# Side-chain requirements of an antibody Fv against AlkB

The target is the Fe2OG dioxygenase domain of *Escherichia coli* AlkB.

Target sequence: QPDACLINRYAPGAKLSLHQDKDEPDLRAPIVSVSLGLPAIFQFGGLKRNDPLKRLLLEHGDVVVWGGESRLFYHGIQPLKAGFHPLTIDCRYNLTFRQAG

Starting Fv, numbered sequentially along each chain: VH: EVQLVQSGAEVKKPGASVKVSCKASGYTFTKYYMHWVRQAPGQGLEWIGGIKPRYGKPFYRRKFQGRVTMTADTSTSTVYMELSSLRSEDTAVYYCAREEILYYKVDYWGQGTLVTVSS VL: DVQVTQSPSSLSASVGDRVTITCRSSESLLNDFGIDYLSWYLHKPGKAPQLLIYEASIRASGVPDRFSGSGSGTDFTLTISSLQPEDFATYYCQQTGKSPYTFGQGTKVEIK

Backbone model:
Amino acid sequence: QPDACLINRYAPGAKLSLHQDKDEPDLRAPIVSVSLGLPAIFQFGGLKRNDPLKRLLLEHGDVVVWGGESRLFYHGIQPLKAGFHPLTIDCRYNLTFRQAG
Amino acid sequence: EVQLVQSGAEVKKPGASVKVSCKASGYTFTKYYMHWVRQAPGQGLEWIGGIKPRYGKPFYRRKFQGRVTMTADTSTSTVYMELSSLRSEDTAVYYCAREEILYYKVDYWGQGTLVTVSS
Amino acid sequence: DVQVTQSPSSLSASVGDRVTITCRSSESLLNDFGIDYLSWYLHKPGKAPQLLIYEASIRASGVPDRFSGSGSGTDFTLTISSLQPEDFATYYCQQTGKSPYTFGQGTKVEIK
Repeated sequence: QPDACLINRYAPGAKLSLHQDKDEPDLRAPIVSVSLGLPAIFQFGGLKRNDPLKRLLLEHGDVVVWGGESRLFYHGIQPLKAGFHPLTIDCRYNLTFRQAG
Repeated sequence: EVQLVQSGAEVKKPGASVKVSCKASGYTFTKYYMHWVRQAPGQGLEWIGGIKPRYGKPFYRRKFQGRVTMTADTSTSTVYMELSSLRSEDTAVYYCAREEILYYKVDYWGQGTLVTVSS
Repeated sequence: DVQVTQSPSSLSASVGDRVTITCRSSESLLNDFGIDYLSWYLHKPGKAPQLLIYEASIRASGVPDRFSGSGSGTDFTLTISSLQPEDFATYYCQQTGKSPYTFGQGTKVEIK
């Protein structure tokens, strides 16, 4: 059961460097991510930082779930390309739901 | 099969405007960027700008800012580029080209439209 | 603006020759995720440009094996391992990692 929601706003050029989400007490709990606004290129690999990366285009309304083995995969967001979306105008929001406590 | 079909050649006088069309088929029109690129006689390729159809605000190379307008009509899957205040140096073949966003890959091009600016 | 510069501007070659063309970028195209957004195109007069290589080294669909791309950062190479009659054309590199997108000035490959 998620008990926290992190909201991140991405302006053009904003990025999220490759990392793991490993600081939560129960790593069996999945992470749910909701994308709003401008499209972003989501990259994910494996359990090691230098594992090969795959790409997924996240557009407005897309939902991604990290569970099972993927819960600890390295991932990130490439720098956001400038653009326009009628609901967010010039940015992207990401809503991340997780069990923090 | 992806196709980009452009409008025919145009001859214009200096100071006029030209509007070139690019009709797309064979893919989901709103999922890709559309760019415009030109080649003047004896010159290389020059990027003008681009647009993501539906919700995208166009983005233009600074050199063309104020003279170029790009629009998209999702009902006909067509992108337009209008260039105003034409000069002789705007004589060129103008291409539309699709970009697959995920890979920053400009993969399919229109056949080109010759625009000639002469007195 | 990121400038990309090709060398040579032109070359003469025979069918079967190995041809190399270089492209140098004024700033690194390698991003934090290990990707160089550098493409190569073939262009013949009266025809649309044709994508050959993207991300510096990946062949586009339907492109013959004789075309390969290599390099990273600021220095990139297109290689045609055995030139065919249909390969006489002008080749362009393009960077798409930073706005505005920019092309090299082109390399004309002519029959000897």

All structures and binding outcomes here come from prediction, not measurement.

## Trial 1

Heavy-chain K31Y and light-chain F33Q are assessed together, and the predicted verdict is a large loss. In the starting design, which serves as the reference, heavy-chain K31 forms a salt bridge with target E59, while light-chain F33 rests against target L18, Q43, L53 and G76–Q78. The variant cannot be placed reliably, so either change may be responsible.

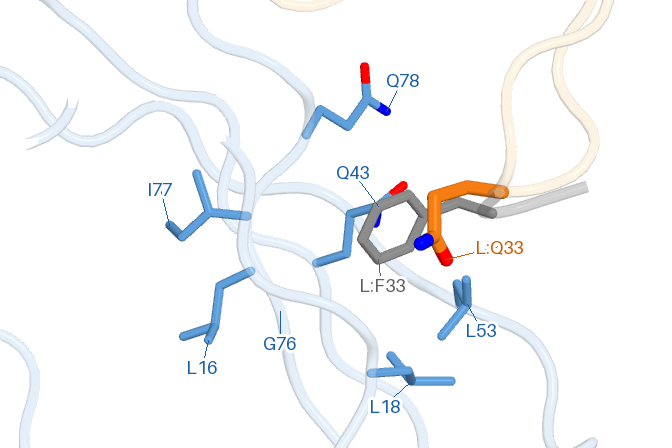
Light-chain F33Q, with the old side chain gray, the new one orange, and target residues including L18, Q43 and Q78 blue. Only one of the repeated predictions is pictured each time, with dashes for its possible hydrogen bonds; the discussion ignores those that don't recur across predictions.

## Trial 2

With heavy-chain Y33E and light-chain F33Y, predicted binding improves. The glutamate replaces packing against target K81 with a salt bridge. The tyrosine keeps the phenylalanine's contacts and adds hydrogen bonds to the backbone of target L16 and I77, as its hydroxyl allows. Both changes plausibly help, and the variant becomes the reference.

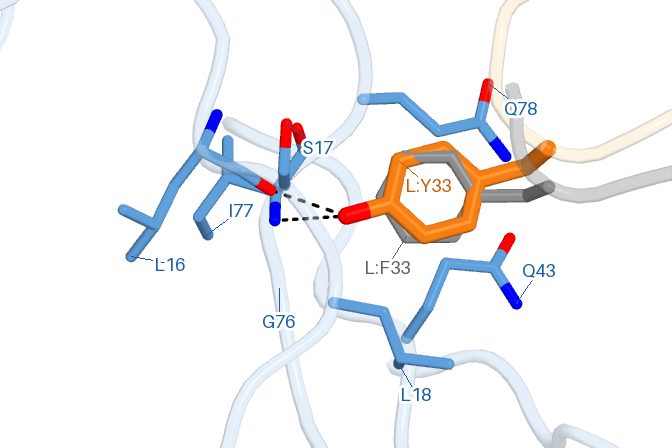
Light-chain F33Y beside target L16, L18 and I77.

## Trial 3

The variant with heavy-chain E33Y and light-chain Y33F, D36S and S99D is expected to bind less strongly than the reference. The reversions remove the new salt bridge and backbone hydrogen bonds, which probably explains the decline. Light-chain position 36 makes no stable contact before or after, and light-chain D99 only grazes target K81 and A82.

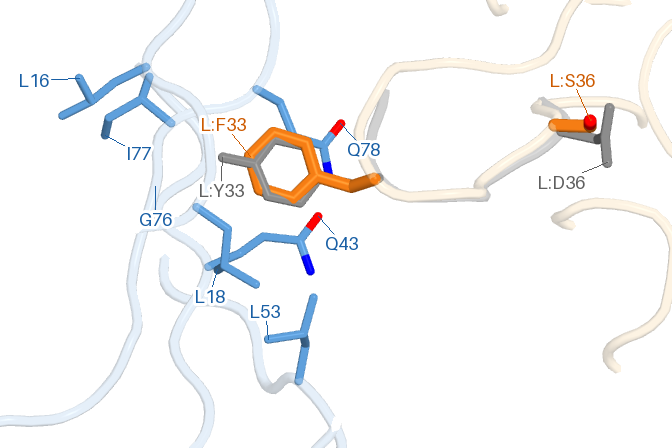
Light-chain Y33F and D36S, with target L16, I77 and Q78.

## Trial 4

For heavy-chain K57F with light-chain I35D, the predicted verdict is a loss. The phenylalanine extends the lysine's contact with target F84 to H85 and P86. The aspartate turns a marginal contact into a salt bridge with target R55 and a hydrogen bond to Q78. Heavy-chain Y55 meanwhile leaves target P86 and engages H60. These mostly added contacts do not explain the result, and the reference stands.

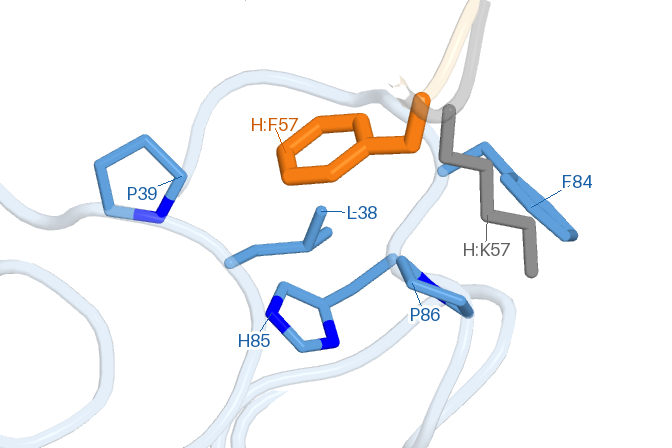
Heavy-chain K57F near target F84, H85 and P86, with the old binder overlaid on the new pose.

## Trial 5

With heavy-chain E33D and light-chain Y33D, predicted binding worsens sharply, and no dependable complex emerges. The shorter heavy-chain acid may reach target K81 less easily. The light-chain aspartate lacks the ring that lay against target L18 and L53, and would bring charge into a partly nonpolar site.

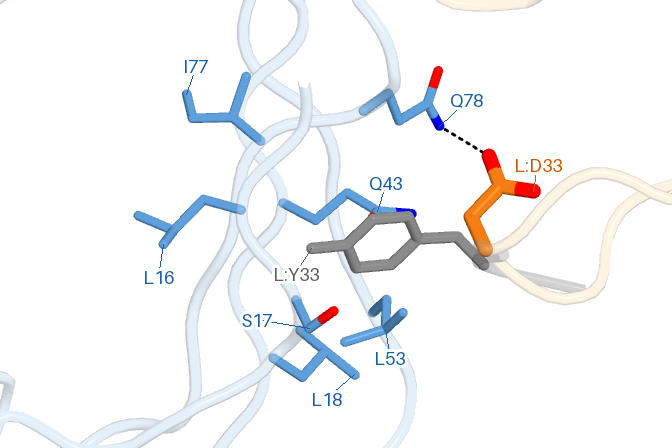
Light-chain Y33D beside target L18, L53 and I77.

## Trial 6

The heavy-chain K52L, E100D and V106I variant is expected to bind slightly more strongly, and becomes the reference. Heavy-chain position 52 gives up its salt bridge to target E59, which therefore appears dispensable. None of the new side chains touches the target consistently, although heavy-chain I101 gains contact with target P39. The benefit may be indirect, through loop shape.

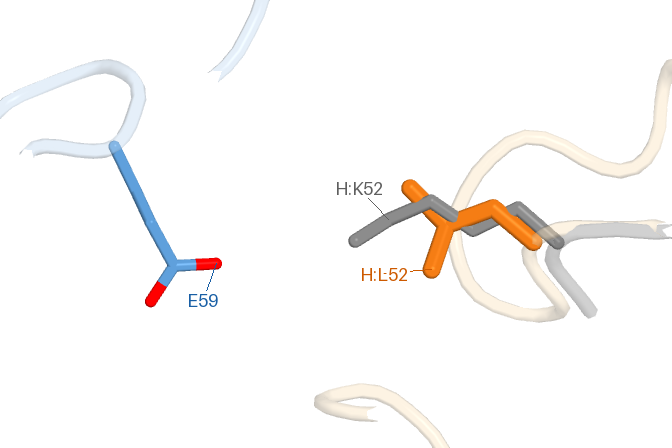
Heavy-chain K52L with target E59.

## Trial 7

For light-chain I58N, T96S, K98E and S99D, the predicted verdict is a slight gain, and all four enter the reference. None of these positions holds a stable target contact before or after. Elsewhere, heavy-chain L52 meets target F84 and light-chain N31 meets target P79, while light-chain Y37 loses its hydrogen bond to target Q78. These shifts single out no mutation as the cause.

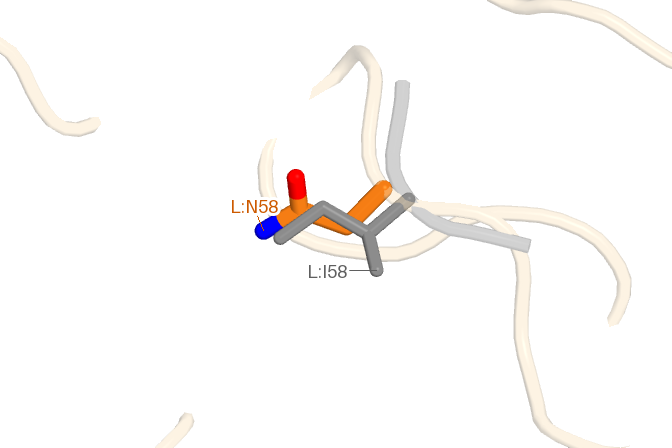
Light-chain I58N, with no target residue close enough to draw.

## Trial 8

With heavy-chain E33Y and light-chain Y33F, predicted binding worsens greatly. The heavy-chain tyrosine only brushes target K81, where glutamate formed a salt bridge. The light-chain phenylalanine keeps the ring contacts but loses the hydrogen bonds, which in this reference reach the backbone of target L16, L18 and I77. The paired reversion suggests that these polar interactions matter, without separating their contributions.

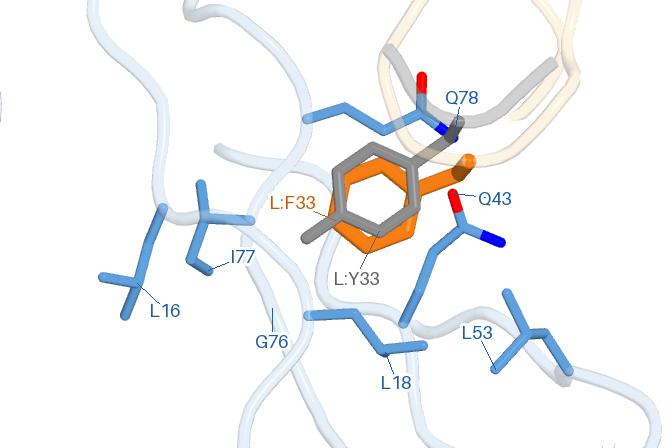
Light-chain Y33F beside target L16, L18 and I77.

## Trial 9

The light-chain Y33F and Y37T variant is expected to bind less strongly. Phenylalanine again preserves packing without the backbone hydrogen bonds, and threonine loses the tyrosine's faint contact with target Q78 and P79. Because heavy-chain E33 is retained, the decline points toward a role for the light-chain Y33 hydroxyl, though Y37T may contribute.

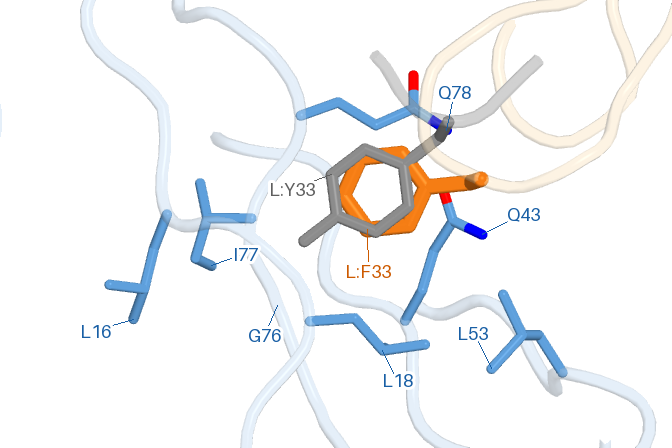
Light-chain Y33F among target L18, Q43 and Q78.

## Trial 10

For heavy-chain L52F, Y55I and Y103E with light-chain D32E, the predicted verdict is a large loss. In the reference, heavy-chain L52 and Y55 together cover target G83–P86, heavy-chain Y103 lies against target R55, and light-chain D32 pairs with target K15. Removing two contacting tyrosines may be costly, but the variant's placement is too uncertain to assign a cause.

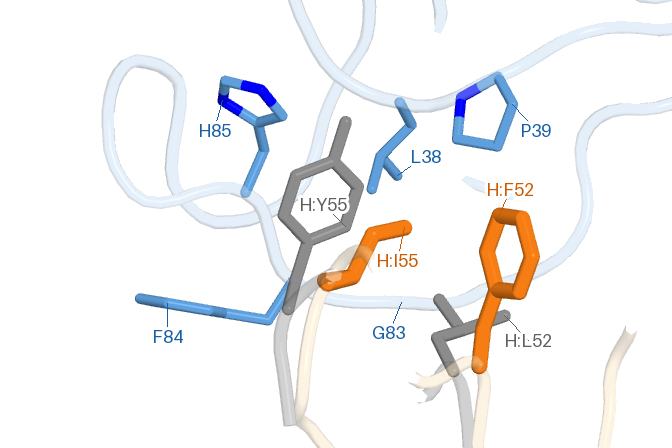
Heavy-chain Y55I and L52F near target G83, F84 and H85, with the old binder overlaid on the new pose.

## Trial 11

With heavy-chain K57W and light-chain Y33S, predicted binding worsens markedly, leaving no trustworthy structure. Serine is probably too small to reproduce either the tyrosine's packing or its reach to the target backbone. Tryptophan may also crowd target F84, where the lysine rested.

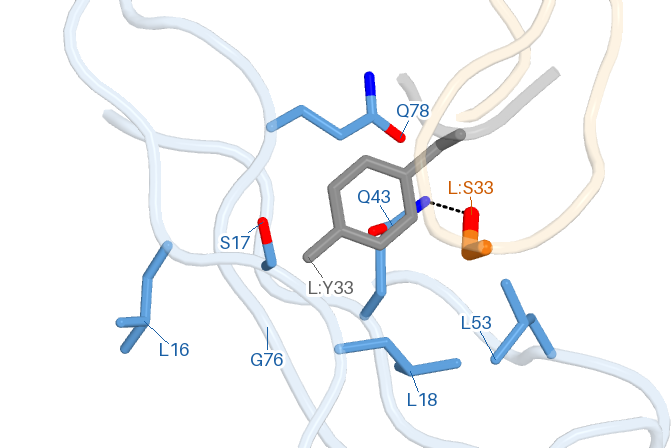
Light-chain Y33S beside target L16, L18 and Q43.

## Trial 12

The heavy-chain K57M and Y104I variant is expected to bind far less strongly. Methionine keeps the contact with target F84, whereas isoleucine retains target I41 but loses K81. Heavy-chain L52 and Y55 also lose hold of target F84, and the hydrogen bond to target H85 disappears. An aromatic ring against the target lysine may be important, although the disturbed loop contacts are another candidate.

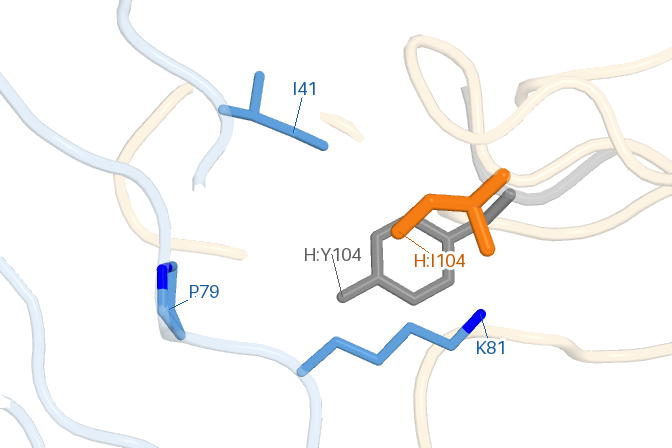
Heavy-chain Y104I with target I41, P79 and K81.

## Trial 13

For heavy-chain E99Q with light-chain Y33F, the predicted verdict is a large loss. Neutral glutamine cannot keep the salt bridge and scarcely contacts target K81, while phenylalanine forfeits the backbone hydrogen bonds and the contact with target L18. As in trial 8, weakening both sites at once seems especially damaging.

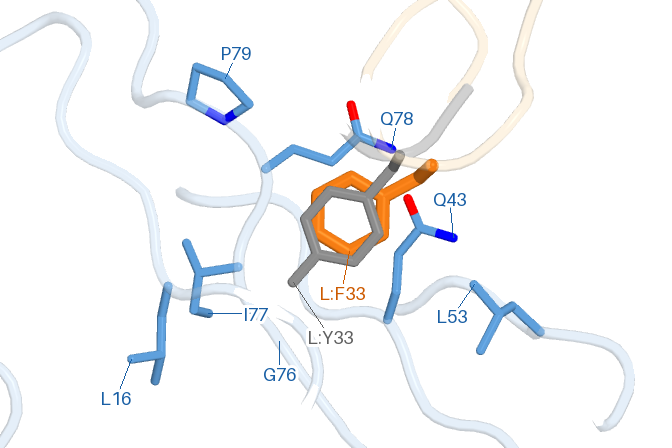
Light-chain Y33F near target L16, I77 and Q78.

## Trial 14

With heavy-chain E33W, K57V and Y104D and light-chain Y33S, predicted binding worsens severely. No credible arrangement is found, so the new contacts are unknown. The mutations remove an acid and a ring from around target K81, shorten the side chain against target F84, and take away the ring beside target L18. Any of these could contribute.

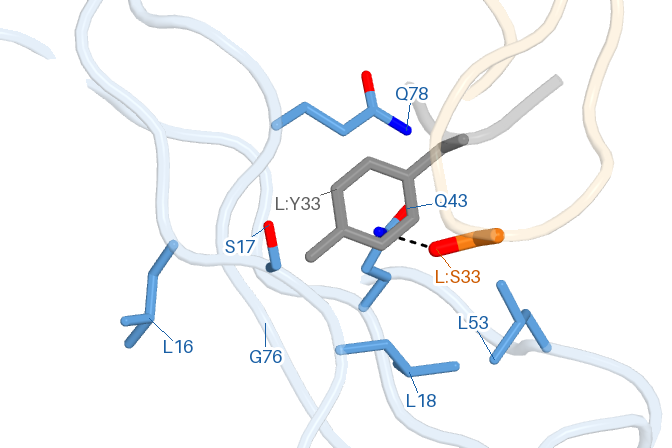
Light-chain Y33S among target L18, L53 and Q78.

## The resulting design and what the predictions favor

The best design is the reference from trial 7. It carries heavy-chain Y33E, K52L, E100D and V106I, and light-chain F33Y, I58N, T96S, K98E and S99D. It is predicted to bind far better than the start, with moderate confidence in the modelled interface.

Final sequence: VH: EVQLVQSGAEVKKPGASVKVSCKASGYTFTKYEMHWVRQAPGQGLEWIGGILPRYGKPFYRRKFQGRVTMTADTSTSTVYMELSSLRSEDTAVYYCAREDILYYKIDYWGQGTLVTVSS VL: DVQVTQSPSSLSASVGDRVTITCRSSESLLNDYGIDYLSWYLHKPGKAPQLLIYEASNRASGVPDRFSGSGSGTDFTLTISSLQPEDFATYYCQQSGEDPYTFGQGTKVEIK

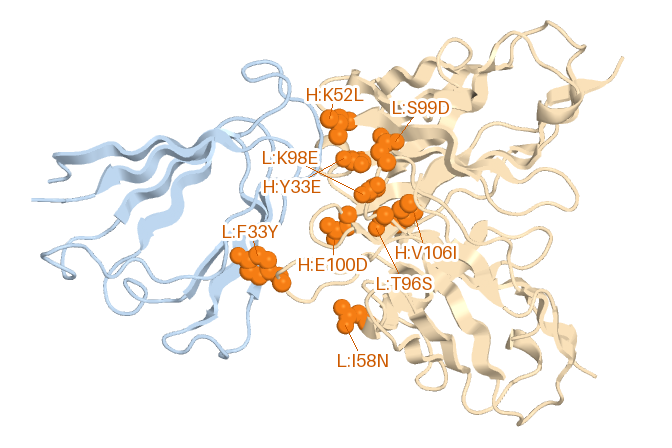
The final complex, with the target pale blue, the binder pale orange and the mutated side chains as orange spheres.

The predictions favor tyrosine at light-chain position 33, where the ring packs among target L18, Q43, L53 and G76–Q78 and the hydroxyl can reach the backbone. Around target K81 they favor glutamates at heavy-chain positions 33 and 99, together with the ring of heavy-chain Y104. All these preferences are inferred from combined mutations.

The modelled interface also rests on heavy-chain L52, Y55 and K57 against target G83–P86, and on nonpolar heavy-chain I101 and L102, never varied here, around target L57. Salt bridges join heavy-chain K31 to target E59, light-chain D32 to target K15, and light-chain E55 to target R55.

The predictions disfavor nonaromatic residues at light-chain position 33 and the removal of charge or packing around target K81. Every variant replacing heavy-chain K57 also fares worse, including one that gains contacts, so added contacts alone are a poor reason to keep a mutation.